The target was a tRNA-binding domain-containing protein from Candidatus Micrarchaeota, possibly a single domain of it: MATLEDFQKLDLRVGKVIDVQDADTKKPMYVLKIDFGELGIKQAIAGIKPFYTEEEILNKKFIFVVNIEPKKIANVLSECMILAASFNDKEKVVILQPEKDIEIGSKVS

The starting binder was a 115-residue nanobody: EVQLVESGGGLVQTGDSLRLSCAASGSISSINYMAWFRQAPGKQRELVARVKIDGSTYYADFAKVRFTISRDTAKQTVYLQMSSLRPEDTAVYYCAVSEPLDFYWGQGTQVTVSS

In silico complex, binder last:
């Protein structure tokens, strides 16, 4: 059973995607650069390319975990993770957004 | 290490045009895109437009009609042609370069549009 304290260990933030590039990987992935305001720009590698075009995600706000341990994947440093819902073993993958507009870098709880 | 130098800002009147330019120099290994952002007083910085190495462009909704981004690949220079300027376009305009491992900003150039 997760506690409130367990949940509070995650740093969840609203970020705006400012760059979308194809990853140099066998699987179809994007490299994202995300503006978190005062937290700076962070990079993520995400397997959402089969479900989204660049136009659908560039310059839009989504929800990220920003305190995940950084990992190097295909010569790209992945520093955060985009939150998505998936259905039926990734038959559908849908990225989460704020329901109303809110400032870049806002904390999610 | 990439260095970005913006120029072309200034004080203009509503309805005027301005052309911003930004030259990139330094240790440039690979460019994903070059871009313009802006930060108005009391607001967070926002993307205006970007142009990829293949020439494809993206514009924010407020910029689609009135602004044109272009680049000179030989000079590693990006331009922003702004027309029909309005007081709400008053901001510091920043050049940016995206690379696979890094993202670089210029120091910015002030654009002020008076009524």
């Amino acid at each position: 059973m997760a506690t409130l304290e367990d949940f509070q260990k995650l740093d969840l933030r609203v970020g705006k995607v400012i760059d979308v590039q194809d990853a140099d990987t066998k699987k179809p992935m994007y490299v994202l650069k995300i503006d978190f305001g005062e937290l700076g720009i962070k990079q993520a590698i995400a397997g959402i390319k089969p479900f989204y075009t660049e136009e659908e995600i560039l310059n839009k706000k989504f929800i990220f975990v920003v305190n995940i341990e950084p990992k190097k994947i295909a010569n790209v440093l992945s520093e955060c993770m985009i939150l998505a819902a998936s259905f039926n073993d990734k038959e559908k993958v849908v990225i989460l957004q704020p329901e109303k507009d809110i400032e870049i870098g806002s904390k999610v709880s | 290490e990439v260095q970005l130098v913006e120029s072309g800002g200034g004080l203009v009147q509503t309805g005027d045009s301005l052309r911003l330019s930004c030259a990139a120099s330094g240790s440039i290994s690979s460019i994903n895109y070059m871009a313009w952002f802006r930060q108005a007083p009391g607001k967070q910085r926002e993307l205006v437009a970007r142009v990829k190495i293949d020439g494809s462009t993206y514009y924010a909704d407020f910029a689609k009609v009135r602004f044109t981004i272009s680049r000179d690949t030989a000079k590693q220079t990006v331009y922003l042609q702004m027309s029909s300027l309005r007081p709400e376009d008053t901001a510091v305009y920043y050049c940016a370069v995206s690379e696979p491992l890094d993202f670089y900003w210029g120091q910015g150039t002030q654009v002020t549009v008076s009524s």

The site lay mostly on the target's β-strands, where hydrophobic I18 and I41 mixed with polar D19, Q21 and K33. It extended to the target's helical E54, nearby L58 and N59, and loop residues E103 and I104. The nanobody met it with all three CDRs and part of its framework.

Numbering is sequential along each chain, not an antibody scheme. All structures and effects on binding were computed, not measured, and reflect how a prediction rated the interface. Every replacement was made in the binder, and each variant was compared with the reference, the best design up to then.

The first variant, R50->W, replaced a CDR2 arginine that formed a salt bridge with the target's E54. The calculation strongly disfavored it, and the binder could no longer be placed reliably. Tryptophan is bulky and uncharged, so it was probably a poor partner for that carboxylate.

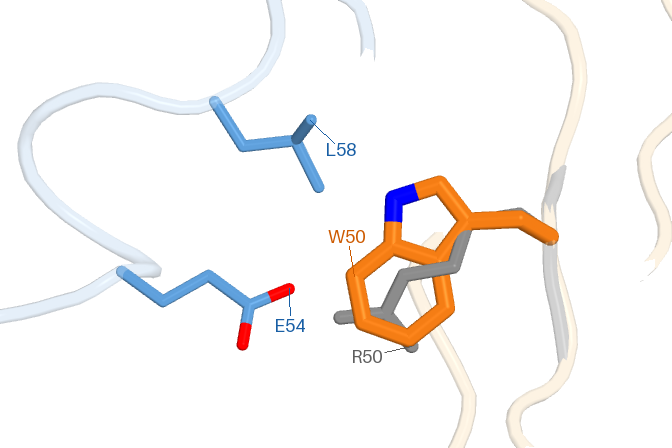
R50->W is laid onto the earlier pose near target E54 and L58, with the old side chain gray, the new one orange and target residues blue. Here and below, any dashes link polar atoms that lie close in one sampled model; the text follows the consensus of the predictions, so the two can differ.

In CDR3, E99->Q changed a residue whose backbone hydrogen-bonded to target K33. The calculation was essentially indifferent, and the reference stood. Glutamine kept the bond, as one might expect when the main chain makes the contact.

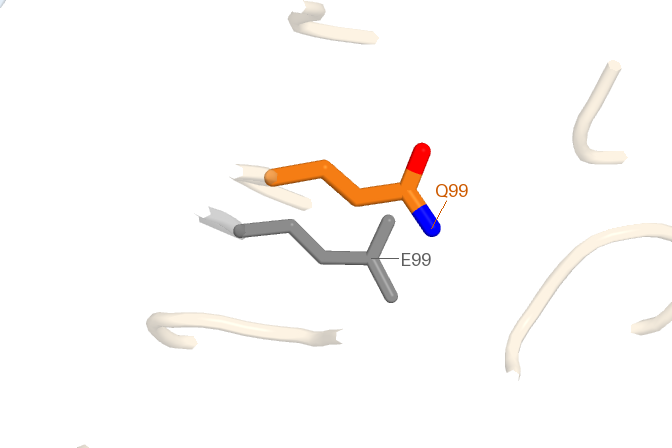
E99->Q is shown with no target residue close enough to be drawn.

N32->L altered a CDR1 asparagine that rested against target Q21. This was heavily disfavored, leaving no dependable model of the complex. Leucine may have been too hydrophobic for that polar spot, though the single modest contact hardly explains so large an effect.

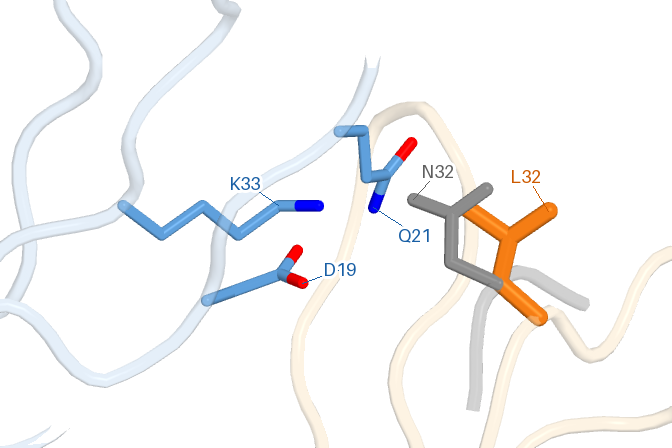
N32->L is shown with target D19, Q21 and K33.

Next door, Y33->R replaced a tyrosine that lay against target I18 and D19 and hydrogen-bonded to the I18 backbone. The calculation strongly favored this variant, which became the reference. Arginine formed a salt bridge with D19, bonded to the V20 backbone and leaned on Q21, which the binder's N32 no longer touched. The binder's S98 also settled against D19 and gained hydrogen bonds to Q21 and K33. A long, cationic donor apparently suited this acidic strand better than an aromatic ring.

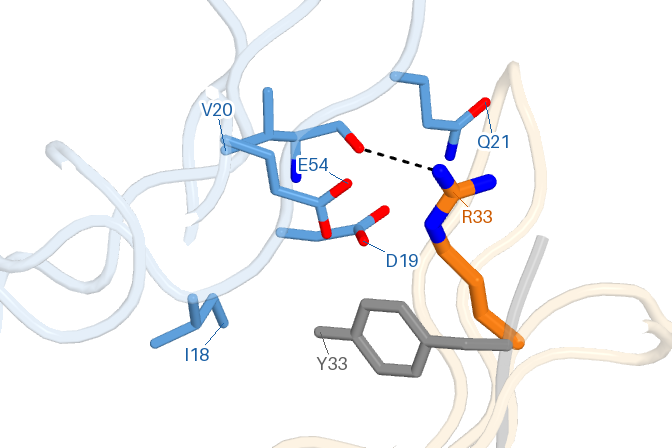
Y33->R is shown with target I18, D19, V20, Q21 and E54.

R33->I and L101->Y came together, changing the arginine paired with target D19 and a CDR3 leucine that only grazed target Q43, N75, V76 and L77. The pair was strongly disfavored and gave no trustworthy binding mode. Loss of the arginine's polar contacts is a plausible cause, but the two effects could not be separated.

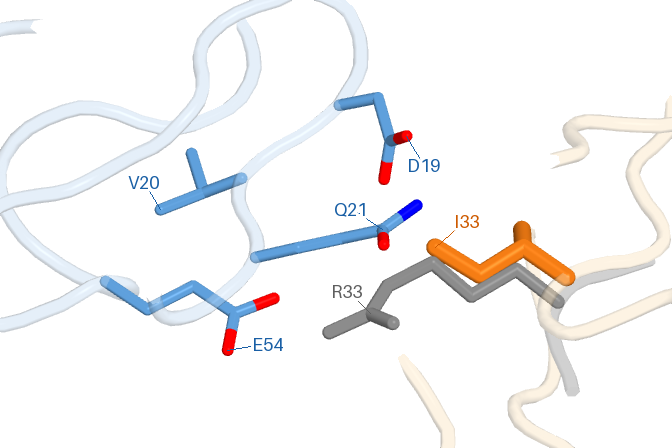
R33->I is shown with target D19, V20, Q21 and E54.

In CDR2, Y58->Q replaced a tyrosine that covered target L58 and N59 and hydrogen-bonded to N59. It fell far below the reference in the calculation. Glutamine kept only the contact with L58. Despite new hydrogen bonds elsewhere, the binder lost those from R33 to target V20 and from S98 to target Q21. The ring's broad surface probably helped seat the whole binder.

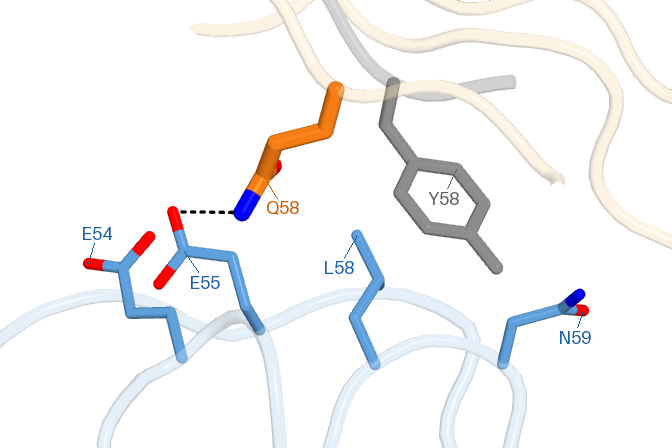
Y58->Q is shown with target E54, E55, L58 and N59.

S98->H enlarged a CDR3 serine that sat against target D19 and hydrogen-bonded to D19, Q21 and K33. The calculation disfavored it by a wide margin. Histidine held on to D19 but lost the other partners, suggesting that a small hydroxyl fitted among these side chains where a ring could not.

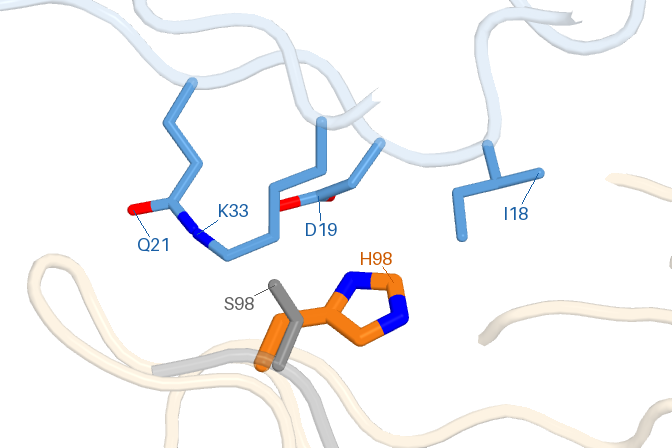
S98->H is shown with target I18, D19, Q21 and K33.

F103->D exchanged the CDR3 phenylalanine that lay across target I18, K33 and I41. The result was strongly disfavored, and the binder's placement became uncertain. A carboxylate against two isoleucines would probably shed water with little in return, even with a lysine nearby.

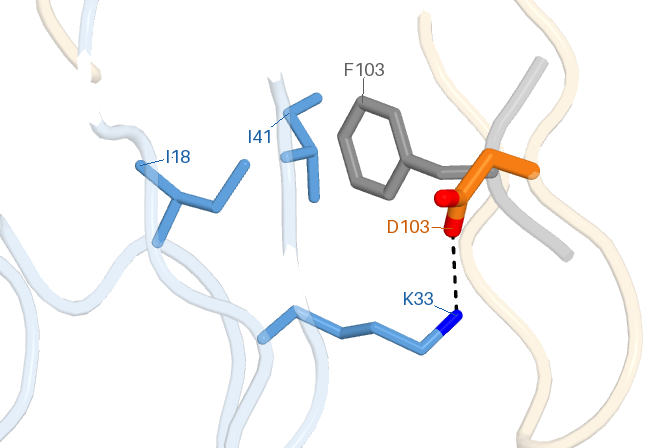
F103->D is shown with target I18, K33 and I41.

L101->S shortened the leucine that brushed target Q43 and the stretch from N75 to L77. This variant was favored by the calculation and was carried forward. Serine made only glancing contact with K33 and Q43, while a hydrogen bond to target K33 was gained by the backbone of the binder's D102 and lost by S98. A polar residue may have suited this lightly buried position, or let the loop settle differently.

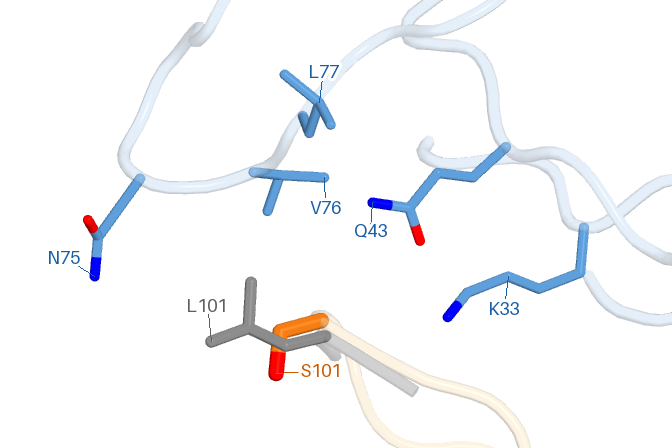
L101->S is shown with target K33, Q43, N75, V76 and L77.

S98->L replaced the serine, now hydrogen-bonded to target D19 and Q21. The calculation came down heavily against it. Leucine still touched D19 but could make neither bond, and the binder's D102 lost its hold on K33. New contacts from binder R33 and P100 to Q21 evidently did not compensate for a hydrophobic group in this polar cluster.

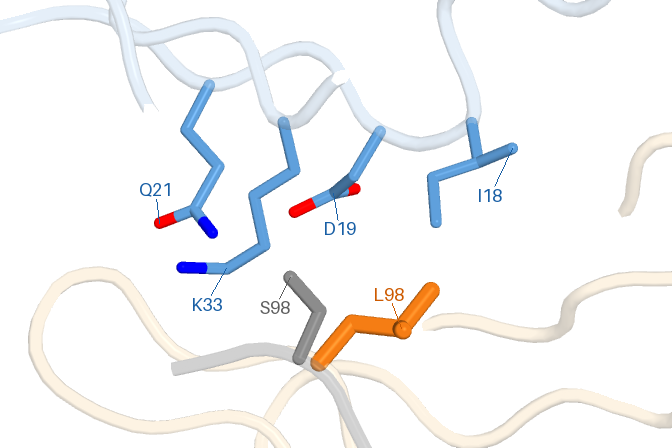
S98->L is shown with target I18, D19, Q21 and K33.

D102->N and F103->S together changed the aspartate whose backbone bonded to target K33 and the phenylalanine over target I18, K33 and I41. The variant was disfavored. Both new residues merely skimmed K33, although salt bridges appeared from binder R33 to target E54 and from binder R45 to target D35. Uncovering the isoleucines was a likely cost, but neither replacement was tested alone.

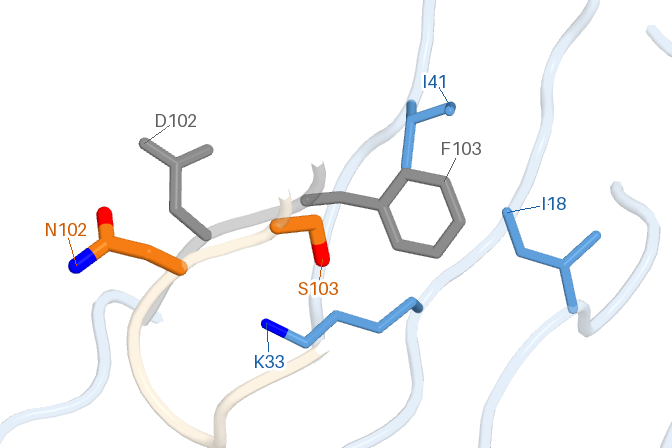
D102->N and F103->S are shown with target I18, K33 and I41.

Y58->D returned to the tyrosine spanning target L58 and N59. It was strongly disfavored by the calculation. Aspartate reached L58 alone, while the binder's R50 picked up contacts with target D19 and L58. The short side chain presumably could not span the patch, and its charge was ill matched to nearby E54.

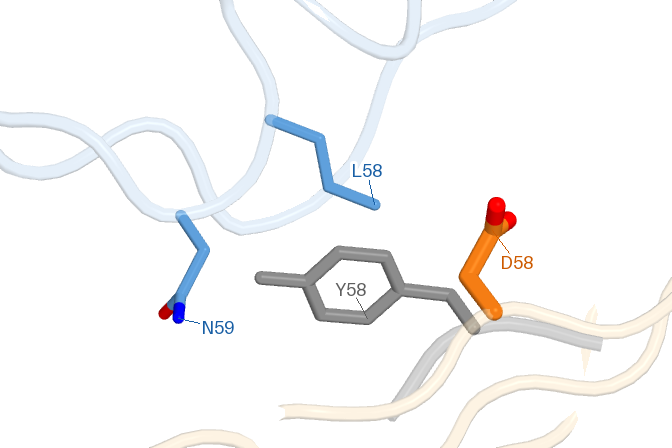
Y58->D is shown with target L58 and N59.

With S98->Y, the serine bonded to target D19 and Q21 gave way to an aromatic residue. The calculation rated this far below the reference. Tyrosine lay against D19 and bonded to the I18 backbone instead, while binder D102 lost its bond to K33 and binder W105 came off target I41. The extra bulk probably displaced CDR3.

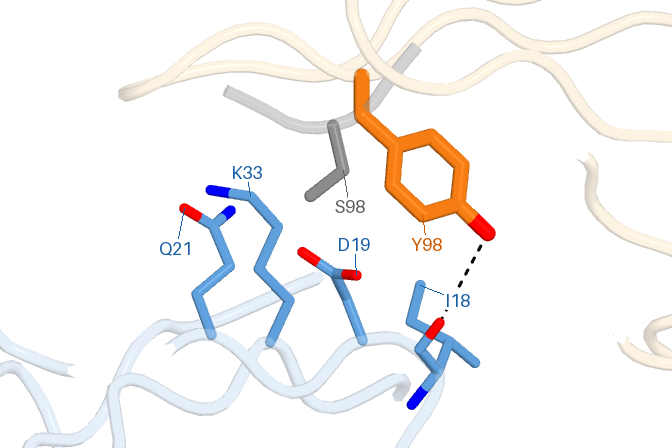
S98->Y is shown with target I18, D19, Q21 and K33.

D102->E lengthened the aspartate whose backbone hydrogen-bonded to target K33. It was neither favored nor disfavored to any real extent, and was not kept. Glutamate touched K33 only lightly, so that particular bond seemed dispensable.

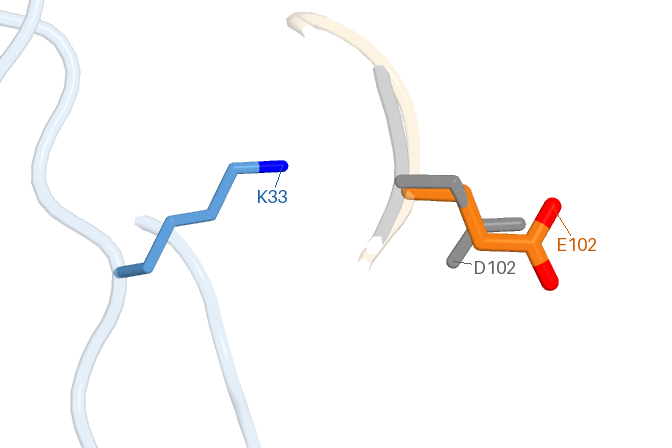
D102->E is shown with target K33.

P100->S and F103->W combined changes to a CDR3 proline in faint contact with target Q21, V31, K33, Q43 and V76 and to the phenylalanine over target I18, K33 and I41. The calculation strongly disfavored the combination and found no convincing arrangement of the complex. Serine may have loosened the loop, or tryptophan may have been too large, and this variant could not distinguish the two.

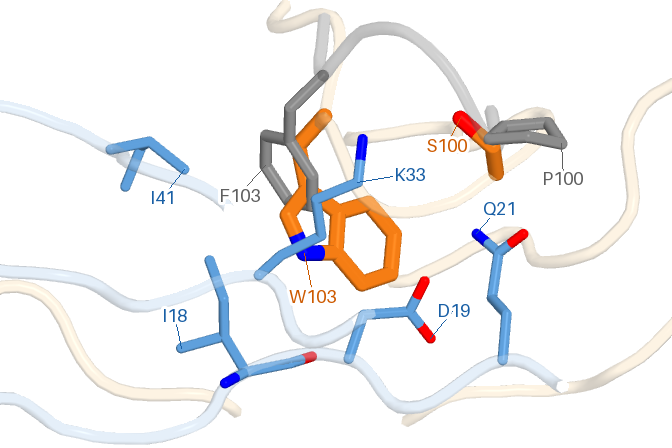
P100->S and F103->W are laid onto the earlier pose near target I18, D19, Q21, K33 and I41.

K52->N replaced the CDR2 lysine that shared target E54 with the binder's R50. This was sharply disfavored. Asparagine found no persistent partner, the binder's L47 left target N59, and R50 gained a salt bridge with target D19. Holding E54 from this position seemed to take both length and positive charge.

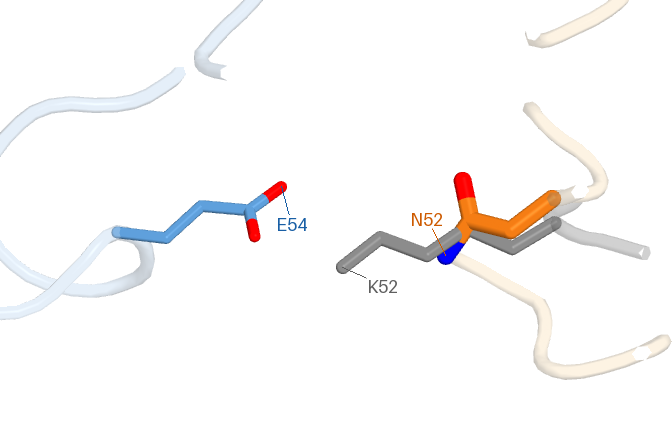
K52->N is shown with target E54.

Y58->R put a cation in place of the tyrosine on target L58 and N59. By the calculation it was much less favorable. Arginine touched L58 and formed salt bridges with target E54 and E55, but gave up N59, while binder K52 lost E54 and binder L47 lost N59. Every replacement tried here had lost this residue's contact with N59, which suggests that tyrosine's fit mattered more than added charge pairs.

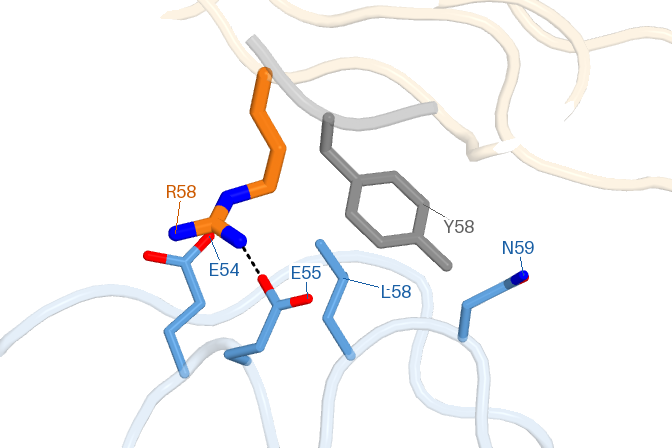
Y58->R is shown with target E54, E55, L58 and N59.

E99->Q and S101->K jointly changed the glutamate whose backbone bonded to target K33 and the serine that grazed target K33 and Q43. The calculation favored the pair, making it the new reference. Q99 kept the backbone bond and K101 reached target N75, while binder R33 lay closer against D19 and binder F103 drew away from K33. Since E99->Q had been neutral in the starting design, the lysine's reach may have helped, but it was never tested alone.

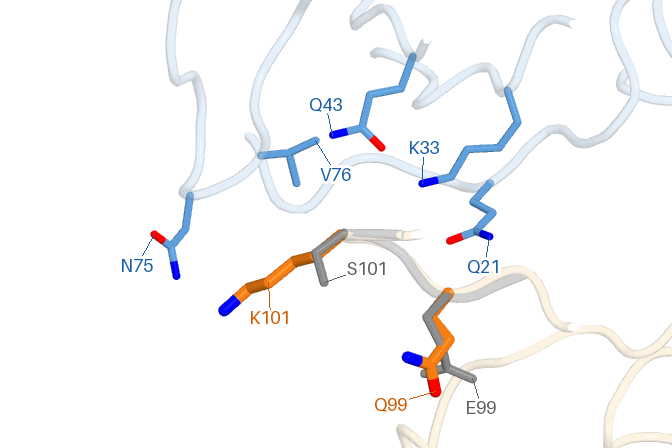
E99->Q and S101->K are shown with target Q21, K33, Q43, N75 and V76.

F103->I replaced the phenylalanine, now resting on target I18 and I41. The calculation disfavored the change. Isoleucine touched I41 and K33 but not I18. The backbones of binder P100 and D102 lost their bonds to K33, although S98 gained one and R33 gained a salt bridge with target E54. Hydrophobicity alone was apparently not enough without the ring's shape and reach.

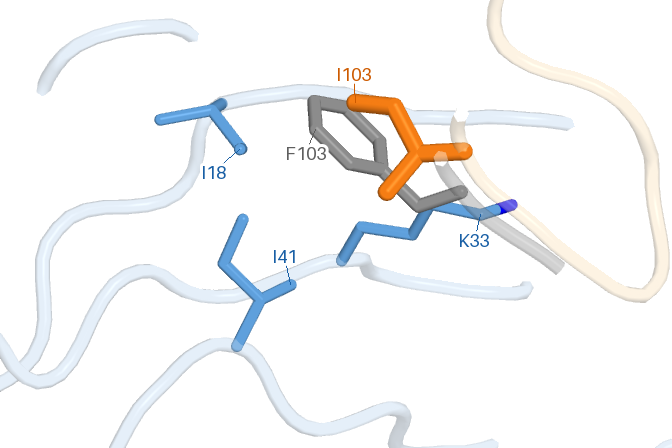
F103->I is shown with target I18, K33 and I41.

The best design overall carried Y33->R, E99->Q and L101->K, the last by way of serine. It had a confidently predicted interface and was strongly favored over the start: EVQLVESGGGLVQTGDSLRLSCAASGSISSINRMAWFRQAPGKQRELVARVKIDGSTYYADFAKVRFTISRDTAKQTVYLQMSSLRPEDTAVYYCAVSQPKDFYWGQGTQVTVSS

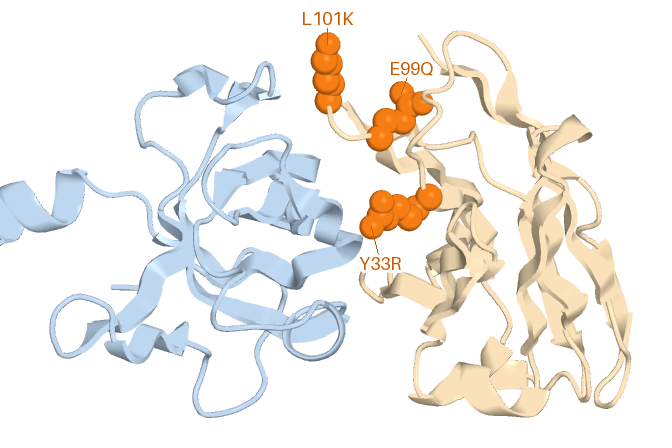
The final complex is shown with the target pale blue, the binder pale orange and the side chains that differ from the start as orange spheres.

For this target, the predictions favor a binder that answers its acidic residues with long cations: arginine at position 33 for D19, and R50 and K52 for E54. They favor a small hydrogen-bonding serine at 98 between target D19 and Q21, tyrosine at 58 across target L58 and N59, and phenylalanine at 103 over target I18 and I41. CDR3 met target K33 through its backbone, which left room for conservative changes at 99 and 102, while the peripheral position 101 did better with polar residues than with leucine. The binder's framework residues F37, Q44, L47 and W105 completed the interface but were never varied.

The calculations argue against bulk at 98, leucine at 32, loss of the cations facing E54, and trading the rings at 58 or 103 for polar or smaller side chains. New salt bridges did not make up for losing either ring.